# Nanobody replacements against a DUF4426 domain-containing protein

A tyrosine on a beta strand, offering both an aromatic face and a hydroxyl, is the most distinctive residue of the site examined here. The target is a DUF4426 domain-containing protein from Gammaproteobacteria, possibly a single domain of it.

Target sequence: MRYTKPSLLSVFLGLLIYCLSINSHAQEARELGKPYEEFGEYKIFFSVFNSSFIPPEIAKAYELVRGSNRALVNIAVLKNGQIRGSKAAVSGEFKNLIQQTRELEFKEIKEQNAVYYLAPLRFDNEEVIHFNITVTPEGSEESHSFSFHRKMNTD

Starting nanobody sequence: EVQLVESGGGVVQPGRSLRLSCAASGFTISLLWGHWVRQAPGKGLEWIGNINHDGNTEYNPSLKSLVTISRDDSTNTLYLQMNSLRAEDTAIYYCARSLFPPNYVALLDYWGKGTLVTVSS

Structure prediction before any mutation:
């Protein structure tokens, strides 16, 4: 006997469990506040926040503009088993409500135990912005691309 | 000079509660994200949670029912309240800061030296 034909009920139940698992996984990630993409042995953390959250001295040192209608995209790459962030080539773009595409200009930030990448953008209040990010960890020949969106609010 | 100094660690019995303190200097903790992270013997770093400038907190879901993070702005001090301590809560506890989310250890730019908590009967 080479194989048995699964019943229609067994196939249907398997698909239902799979769908529930996918939904539960996505909900857990959102509830855990883990805005990261997995890529081989790396986790790629990403966030978007208003530039006014950066202390003025730090913004000055890294030539970042603070403002109520300005935000920063943050990318950090962590190799599994390490506590210090990894260097990477980071590029990206964003698209606003009128489908205008702009390039994200990432700057590398190194601090005591952190390596991460910041790119500024300007937005209008309540604008929904779509992001496309590409990351190539240092020493890797492979890149990972991912997309997300955010509703932007001035502060 | 940016500094974070933890205190309040020590030996406690299982089932007891403990409050850790983190005195911040050289910056105002209420303008940034304050974090607690721990490392059990032979284990990796485990993020516990944070508190932001509005006083909003976020926790590691596996620890959420056991811990509370708070802040005293007048003393520039971050707190970690731990309840119903168990042997597996034995760890070095660190406070740390970040300029912004997300809440992963790779983004914590300044750390304290840690305070040891030992839960033992």
């Amino acid at each position: 006997m080479r194989y048995t034909k699964p019943s229609l009920l067994s196939v249907f139940l398997g698909l239902l469990i799979y769908c529930l698992s996918i939904n539960s996984h996505a909900q857990e990630a959102r509830e855990l506040g883990k805005p990261y993409e997995e890529f081989g042995e790396y986790k790629i953390f990403f966030s978007v926040f208003n530039s006014s959250f950066i202390p003025p001295e730090i913004a000055k040192a890294y030539e970042l503009v603070r403002g109520s209608n300005r935000a920063l995209v943050n990318i950090a790459v962590l190799k599994n088993g390490q506590i210090r962030g990894s260097k990477a080539a980071v590029s990206g773009e964003f698209k606003n409500l009128i489908q205008q595409t702009r390039e994200l200009e990432f700057k590398e930030i190194k601090e005591q135990n952190a390596v991460y990448y910041l790119a500024p953008l300007r937005f209008d209040n309540e604008e929904v912005i779509h992001f496309n990010i590409t990351v190539t960890p240092e020493g890797s020949e492979e890149s990972h691309s991912f997309s997300f969106h955010r509703k932007m609010n001035t502060d | 000079e940016v500094q974070l100094v933890e205190s309040g660690g020590g030996v406690v019995q299982p089932g007891r509660s403990l409050r850790l303190s983190c005195a911040a200097s050289g910056f105002t903790i209420s303008l940034l994200w304050g974090h607690w992270v721990r490392q059990a013997p032979g284990k990796g770093l485990e993020w516990i949670g944070n508190i932001n400038h509005d006083g909003n907190t976020e926790y590691n879901p596996s620890l959420k029912s056991l811990v509370t993070i708070s802040r005293d702005d007048s003393t520039n001090t971050l707190y970690l309240q731990m309840n119903s301590l168990r042997a597996e809560d034995t760890a070095i506890y660190y406070c740390a800061r970040s300029l912004f989310p997300p809440n992963y250890v790779a983004l914590l730019d300044y750390w304290g030296k840690g305070t040891l908590v030992t839960v033992s009967s």

All structures and outcomes come from computational prediction, not from an assay. Numbering is sequential along each chain rather than by an antibody scheme, and replacements are always in the binder.

## 1. Asp109Tyr

Asp109 lies in CDR3 and has no assignable contacts, because the starting design cannot be placed reliably on the target. The predicted binding outcome for Asp109Tyr, compared with the start, is a loss. The variant's placement is also uncertain, so contacts offer no explanation.

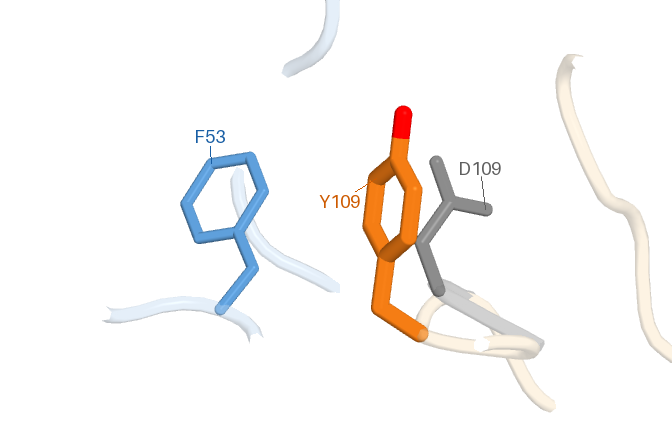
Asp109Tyr near target Phe53, with the old binder laid onto the new pose (old side chain gray, new one orange, target residues blue). These views use one predicted model apiece and draw its polar contacts as dashes; the text counts only contacts that most of the models share.

## 2. Leu107Val

Leu107, also in CDR3, likewise has no defined partner. The computed effect of Leu107Val on binding is favorable, and it is carried forward. The binder now adopts a definite pose, with Val107 against target Tyr116. A shorter side chain may fit this strand surface better.

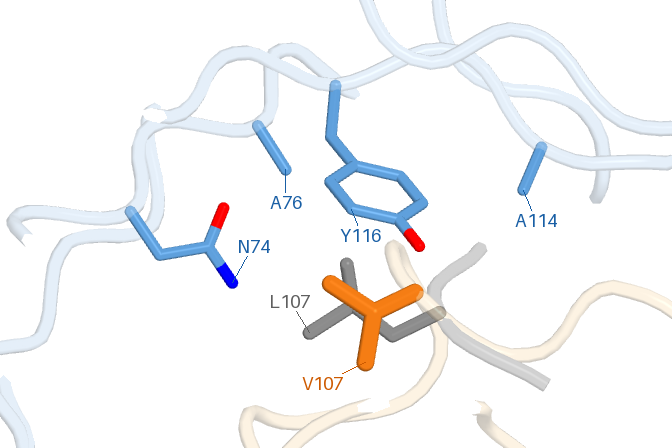
Leu107Val with target Asn74, Ala76, Ala114 and Tyr116.

## 3. His53Gln + Val107Thr

His53 in CDR2 hydrogen-bonds to the backbone of target Phe53 and rests on Pro55, while binder Val107 meets target Tyr116. When both replacements enter the best design so far, predicted binding declines. No reliable pose remains, and either replacement could be responsible.

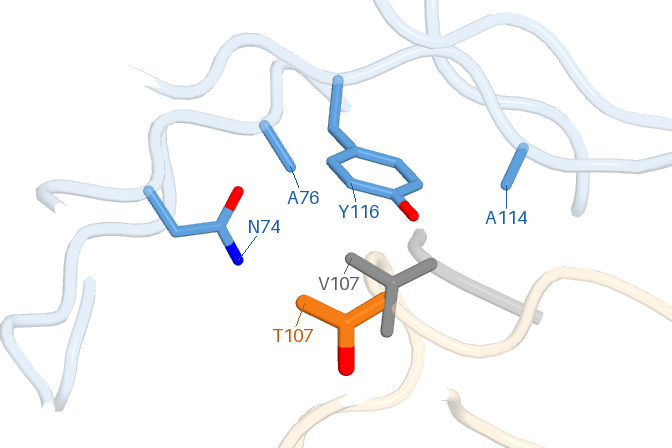
Val107Thr with target Asn74, Ala76, Ala114 and Tyr116.

## 4. His53Phe + Val107Thr

The same contacts are at stake, with phenylalanine now replacing the histidine. This sequence is predicted to bind more loosely, and its placement is unresolved. Phenylalanine cannot make the histidine's hydrogen bond, but Val107Thr, shared with variant 3, could equally explain the loss.

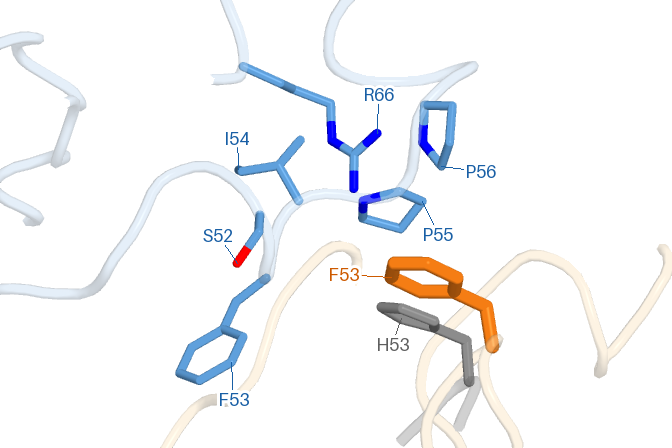
His53Phe with target Ser52, Phe53, Ile54, Pro55, Pro56 and Arg66.

## 5. Pro101Leu + Asn103Arg + Leu108Tyr + Tyr110Phe

In CDR3, Pro101 lies against target Phe49 and Phe53, and Tyr110 against target Gln112. Leu108 grazes target Asn113 and Ala114, while Asn103 has no stable partner. The variant is expected to be a far poorer binder than the best design so far. It has no dependable pose, possibly because the proline's rigidity and packing are gone, although no replacement is isolated.

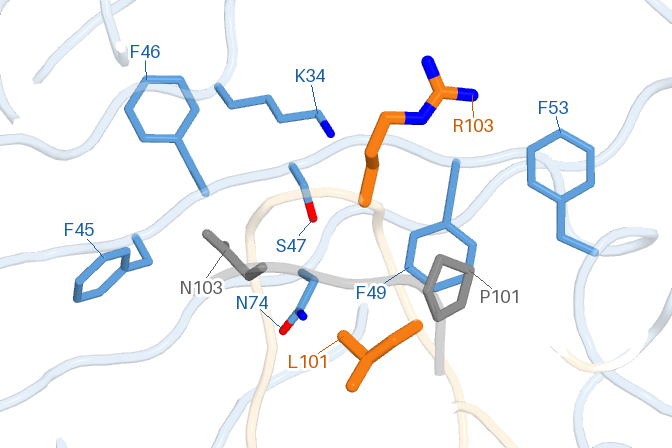
Pro101Leu + Asn103Arg laid onto the earlier design's pose, with target residues including Phe45, Phe49 and Phe53.

## 6. Leu32Phe + Trp33Tyr + Val107Asn + Leu108Phe

In CDR1, Leu32 makes no lasting contact and Trp33 brushes target Phe53. In CDR3, Val107 meets target Tyr116 and Leu108 grazes target Asn113 and Ala114. Modelled engagement of the target intensifies greatly, and all four replacements are kept.

Phe32 now packs against target Ile58, Asn107 lightly touches target Asn74, Ala76, Ala114 and Tyr116, and Tyr33 and Phe108 remain marginal. The pose shifts, bringing binder Leu31, Pro102 and Tyr104 onto target Ile58, Ser47 and Pro35, respectively. This broader, largely nonpolar packing plausibly explains the gain, which belongs to the whole set.

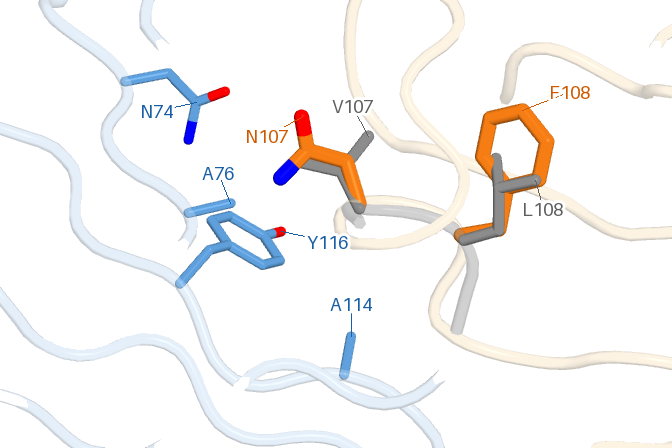
Val107Asn + Leu108Phe with target Asn74, Ala76, Ala114 and Tyr116.

## 7. Asn103Arg + Ala106Pro

Asn103 still lacks a stable partner, while Ala106 in the same loop rests on target Leu78. Relative to variant 6, the predicted outcome is a large loss. The binder can no longer be placed with confidence, perhaps because the replacements reshape CDR3.

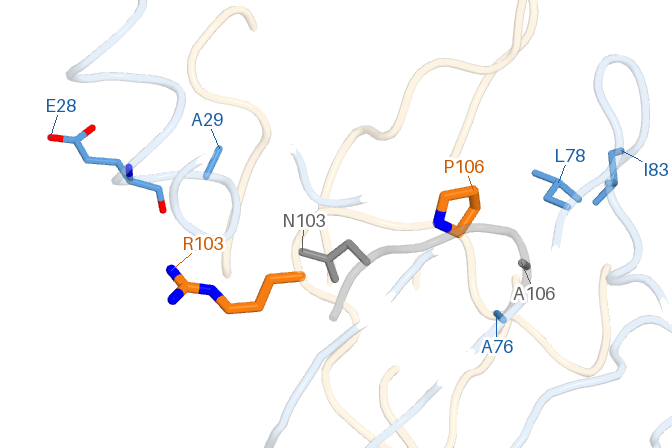
Asn103Arg + Ala106Pro laid onto the earlier design's pose, with target Glu28, Ala29, Ala76, Leu78 and Ile83.

## 8. Asn103Arg

Here the unpartnered Asn103 is replaced alone. The computed effect is strongly unfavorable, and the pose is again unresolved. Arginine is therefore enough to cause a loss in this background, where the loop may not accommodate its long, charged side chain.

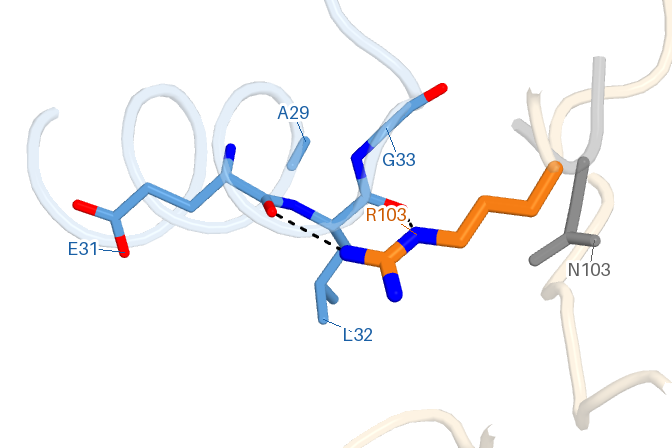
Asn103Arg with target Ala29, Glu31, Leu32 and Gly33.

## 9. Phe32Ala + His53Phe + Pro102Ser + Ala106Pro

Phe32 contacts target Ile58, His53 target Pro55, Pro102 target Ser47 and Phe49, and Ala106 target Leu78. When all four are replaced, predicted binding declines.

In a shifted pose, binder Phe53 spreads over target Ile54, Pro55 and Pro56, and Pro106 over target Phe45, Ala76 and Leu78. Binder Tyr33 and Asp109 gain hydrogen bonds. However, Ala32 only skims target Pro55, Ser102 has no stable partner, and binder Leu31, Phe100 and Tyr104 leave target Ile58, Leu118 and Pro35, respectively. The lost packing apparently outweighs the additions.

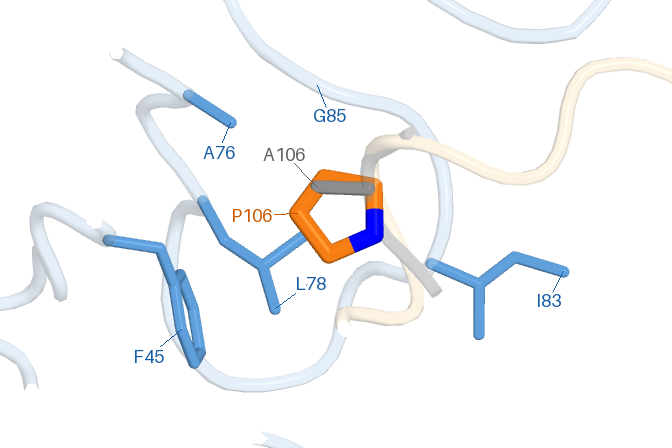
Ala106Pro with target Phe45, Ala76, Leu78, Ile83 and Gly85.

## 10. Tyr104Asn + Asn107Thr + Phe108His + Asp109Arg

Tyr104 lies against target Pro35, Phe45 and Ser47 and hydrogen-bonds to the Phe46 backbone, while binder Asn107 and Phe108 make only light contacts. Asp109 touches the like-charged target Glu111 and shares a backbone hydrogen bond with target Asn113. This sequence is predicted to bind far more loosely, with no reliable pose. Losing the tyrosine ring may overwhelm any benefit of reversing the charge, but the effects cannot be separated.

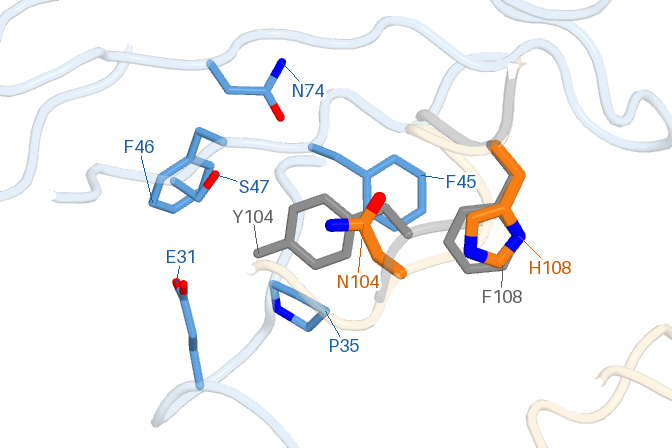
Tyr104Asn + Phe108His laid onto the earlier design's pose, with target residues including Pro35, Phe45, Phe46 and Ser47.

## 11. Pro102Val + Asn103Thr + Asn107Gly + Phe108Leu

Of these CDR3 residues, only Pro102 makes substantial contact, with target Ser47 and Phe49. The variant is expected to be a much poorer binder than the best design so far. Its placement is uncertain, and removing a proline while adding a glycine may leave the loop too flexible.

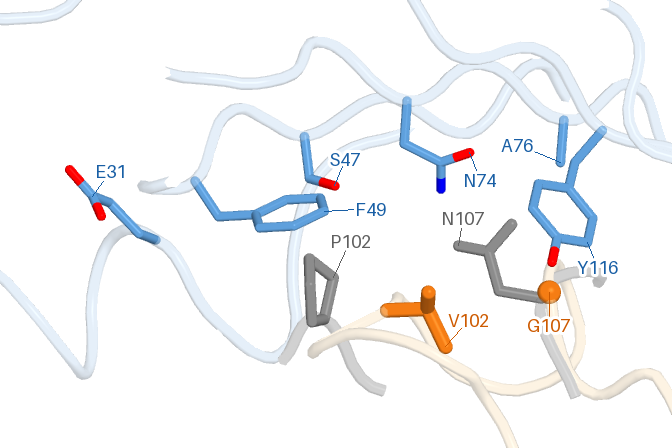
Pro102Val + Asn107Gly with target Glu31, Ser47, Phe49, Asn74, Ala76 and Tyr116.

## 12. Phe32Pro

Phe32 sits against Ile58 on a target helix. With proline there, modelled engagement wanes. Pro32 finds no steady partner, and as the pose moves, binder Leu31 leaves target Ile58 and framework Trp111 leaves target Asn113. The aromatic ring probably helps hold CDR1 on this hydrophobic patch.

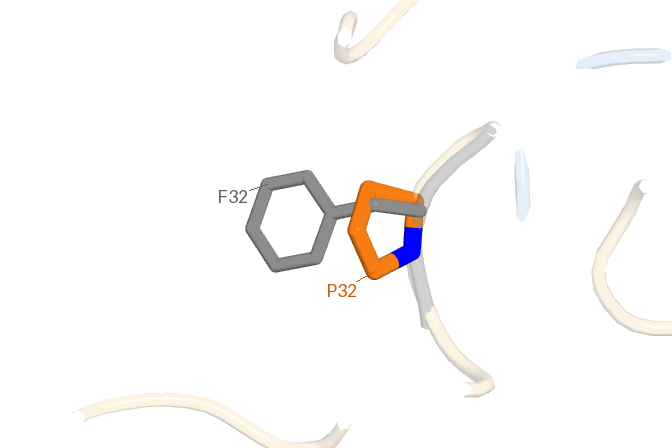
Phe32Pro, with the old binder laid onto the new pose and no target residue near enough to draw.

## 13. His53Phe

His53, which rests on target Pro55, is now replaced alone. The predicted outcome against variant 6 is a large loss. The new ring contacts target Phe53, Ile54 and Pro55, and binder Tyr33 gains a hydrogen bond to the target Phe53 backbone. The pose shift also pulls Leu31 off target Ile58, which may contribute, though contacts do not explain the size of the loss.

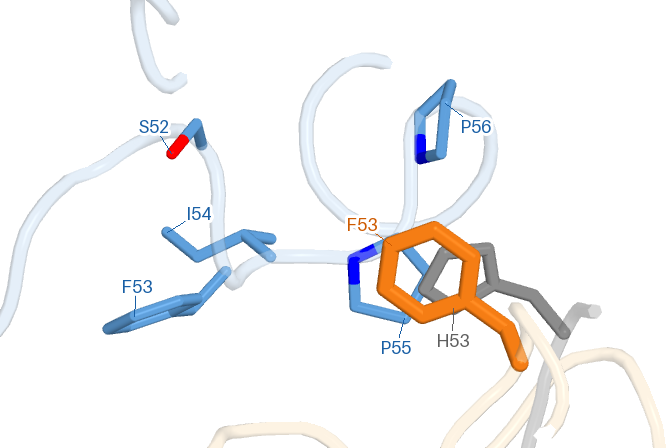
His53Phe with target Ser52, Phe53, Ile54, Pro55 and Pro56.

## 14. Tyr110Leu

Tyr110, at the end of CDR3, hydrogen-bonds to target Glu111 and lies against both it and Gln112. The computed effect of Tyr110Leu is strongly unfavorable, and no dependable pose remains. Leucine has neither the hydroxyl nor the flat ring that seem to suit this polar patch.

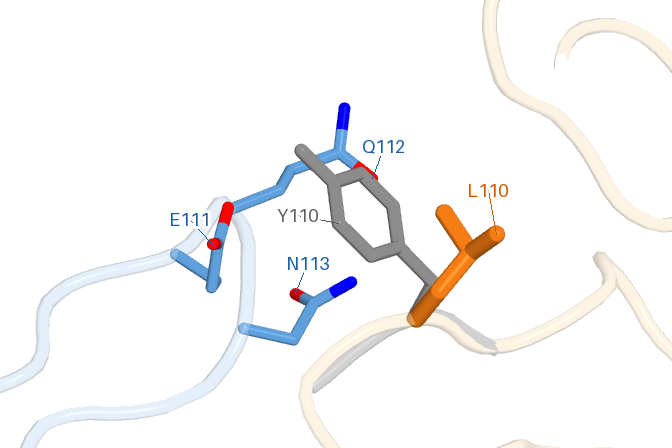
Tyr110Leu laid onto the earlier design's pose, with target Glu111, Gln112 and Asn113.

## 15. Pro102Ser + Asn103Arg

Pro102 contacts target Ser47 and Phe49, while Asn103 has no regular partner. When this pair enters the best design so far, predicted binding improves, and both replacements are carried forward.

Ser102 makes no lasting contact, but Arg103 reaches target Leu32. The pose shifts, and Tyr33 hydrogen-bonds to the target Phe53 backbone, while Pro101 leaves target Phe49 and Tyr104 leaves target Ser47. Only Pro102Ser distinguishes this design from variant 8, so serine may free the loop to position the arginine.

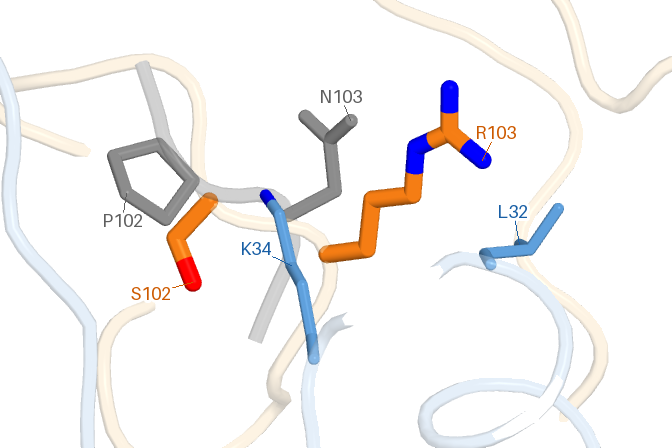
Pro102Ser + Asn103Arg near target Leu32 and Lys34, with the old binder laid onto the new pose.

## 16. Arg97Ser + Tyr104Phe

Arg97 in CDR3 hydrogen-bonds to target Tyr62. Tyr104 hydrogen-bonds to the target backbone at Lys34 and Pro35 and rests on target Phe45. This sequence is predicted to bind far more loosely than variant 15, and it cannot be placed reliably. Both replacements remove hydrogen-bonding groups in use at the interface, and either or both may matter.

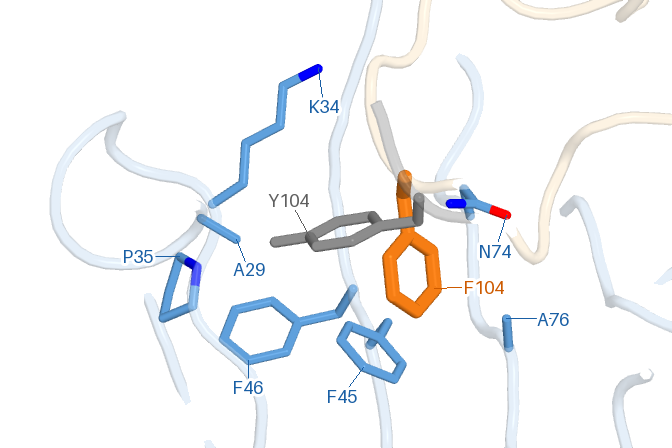
Tyr104Phe laid onto the earlier design's pose, with target residues including Lys34, Pro35, Phe45 and Phe46.

## 17. Phe32Leu + Ser102Glu

Phe32 contacts target Ile58, whereas Ser102 has no stable partner. The variant is expected to be a far poorer binder than the best design so far. In a shifted pose, Glu102 hydrogen-bonds to target Ser47, and Tyr33 settles on target Pro55, which binder Leu32 only brushes. Binder Leu31, Arg97 and Phe100 lose target Ile58, Tyr62 and Asn74, respectively, which probably costs more than the new contacts return.

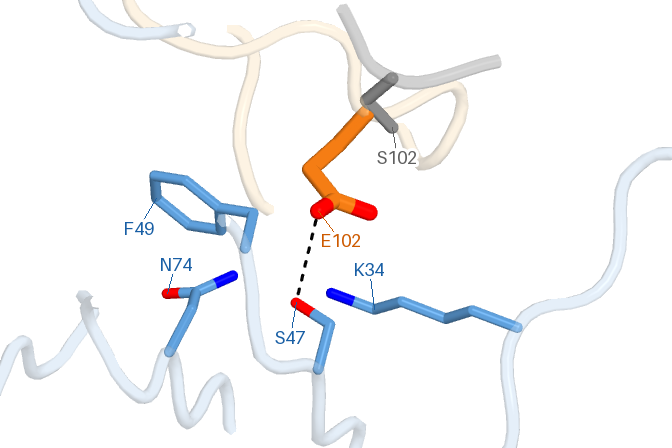
Ser102Glu with target Lys34, Ser47, Phe49 and Asn74.

## The resulting design and the target's preferences

Variant 15 is the best overall, with a confidently modelled interface and far better predicted binding than the start. It carries Leu32Phe + Trp33Tyr + Pro102Ser + Asn103Arg + Leu107Asn + Leu108Phe.

Final sequence: EVQLVESGGGVVQPGRSLRLSCAASGFTISLFYGHWVRQAPGKGLEWIGNINHDGNTEYNPSLKSLVTISRDDSTNTLYLQMNSLRAEDTAIYYCARSLFPSRYVANFDYWGKGTLVTVSS

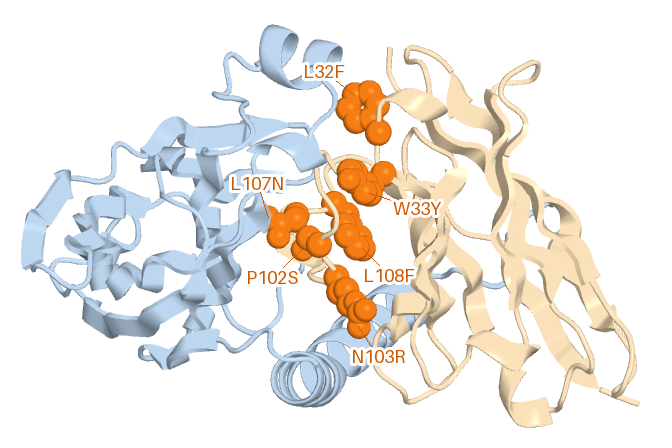
The final complex, with the target pale blue, the binder pale orange and side chains that differ from the start as orange spheres.

The predictions favor a binder that covers the target's helical patch and its strands together. On the helical side, Leu31 and an aromatic Phe32 meet target Ile58, His53 rests on target Pro55, and Tyr33 hydrogen-bonds to the target Phe53 backbone. CDR3 adds Pro101 on target Phe53 and Leu99 on target Tyr62. On the strands, Phe100, which no variant replaces, spans target Phe49, Asn74, Tyr116 and Leu118.

Around this packing, the predictions favor hydrogen-bonding side chains: Arg97 for target Tyr62, Asn107 for target Asn74, Tyr104 for the target backbone at Lys34 and Pro35, and Tyr110 for target Glu111. Asp109 keeps its backbone bond to target Asn113 despite the nearby like charge, and Arg103 is favored only alongside Ser102.

The predictions disfavor phenylalanine at binder position 53, as well as variants that give up the ring at 32 or the tyrosines at 104 and 110. Every variant seen to pull Leu31 off target Ile58 is predicted to bind less well, even when it gains contacts elsewhere.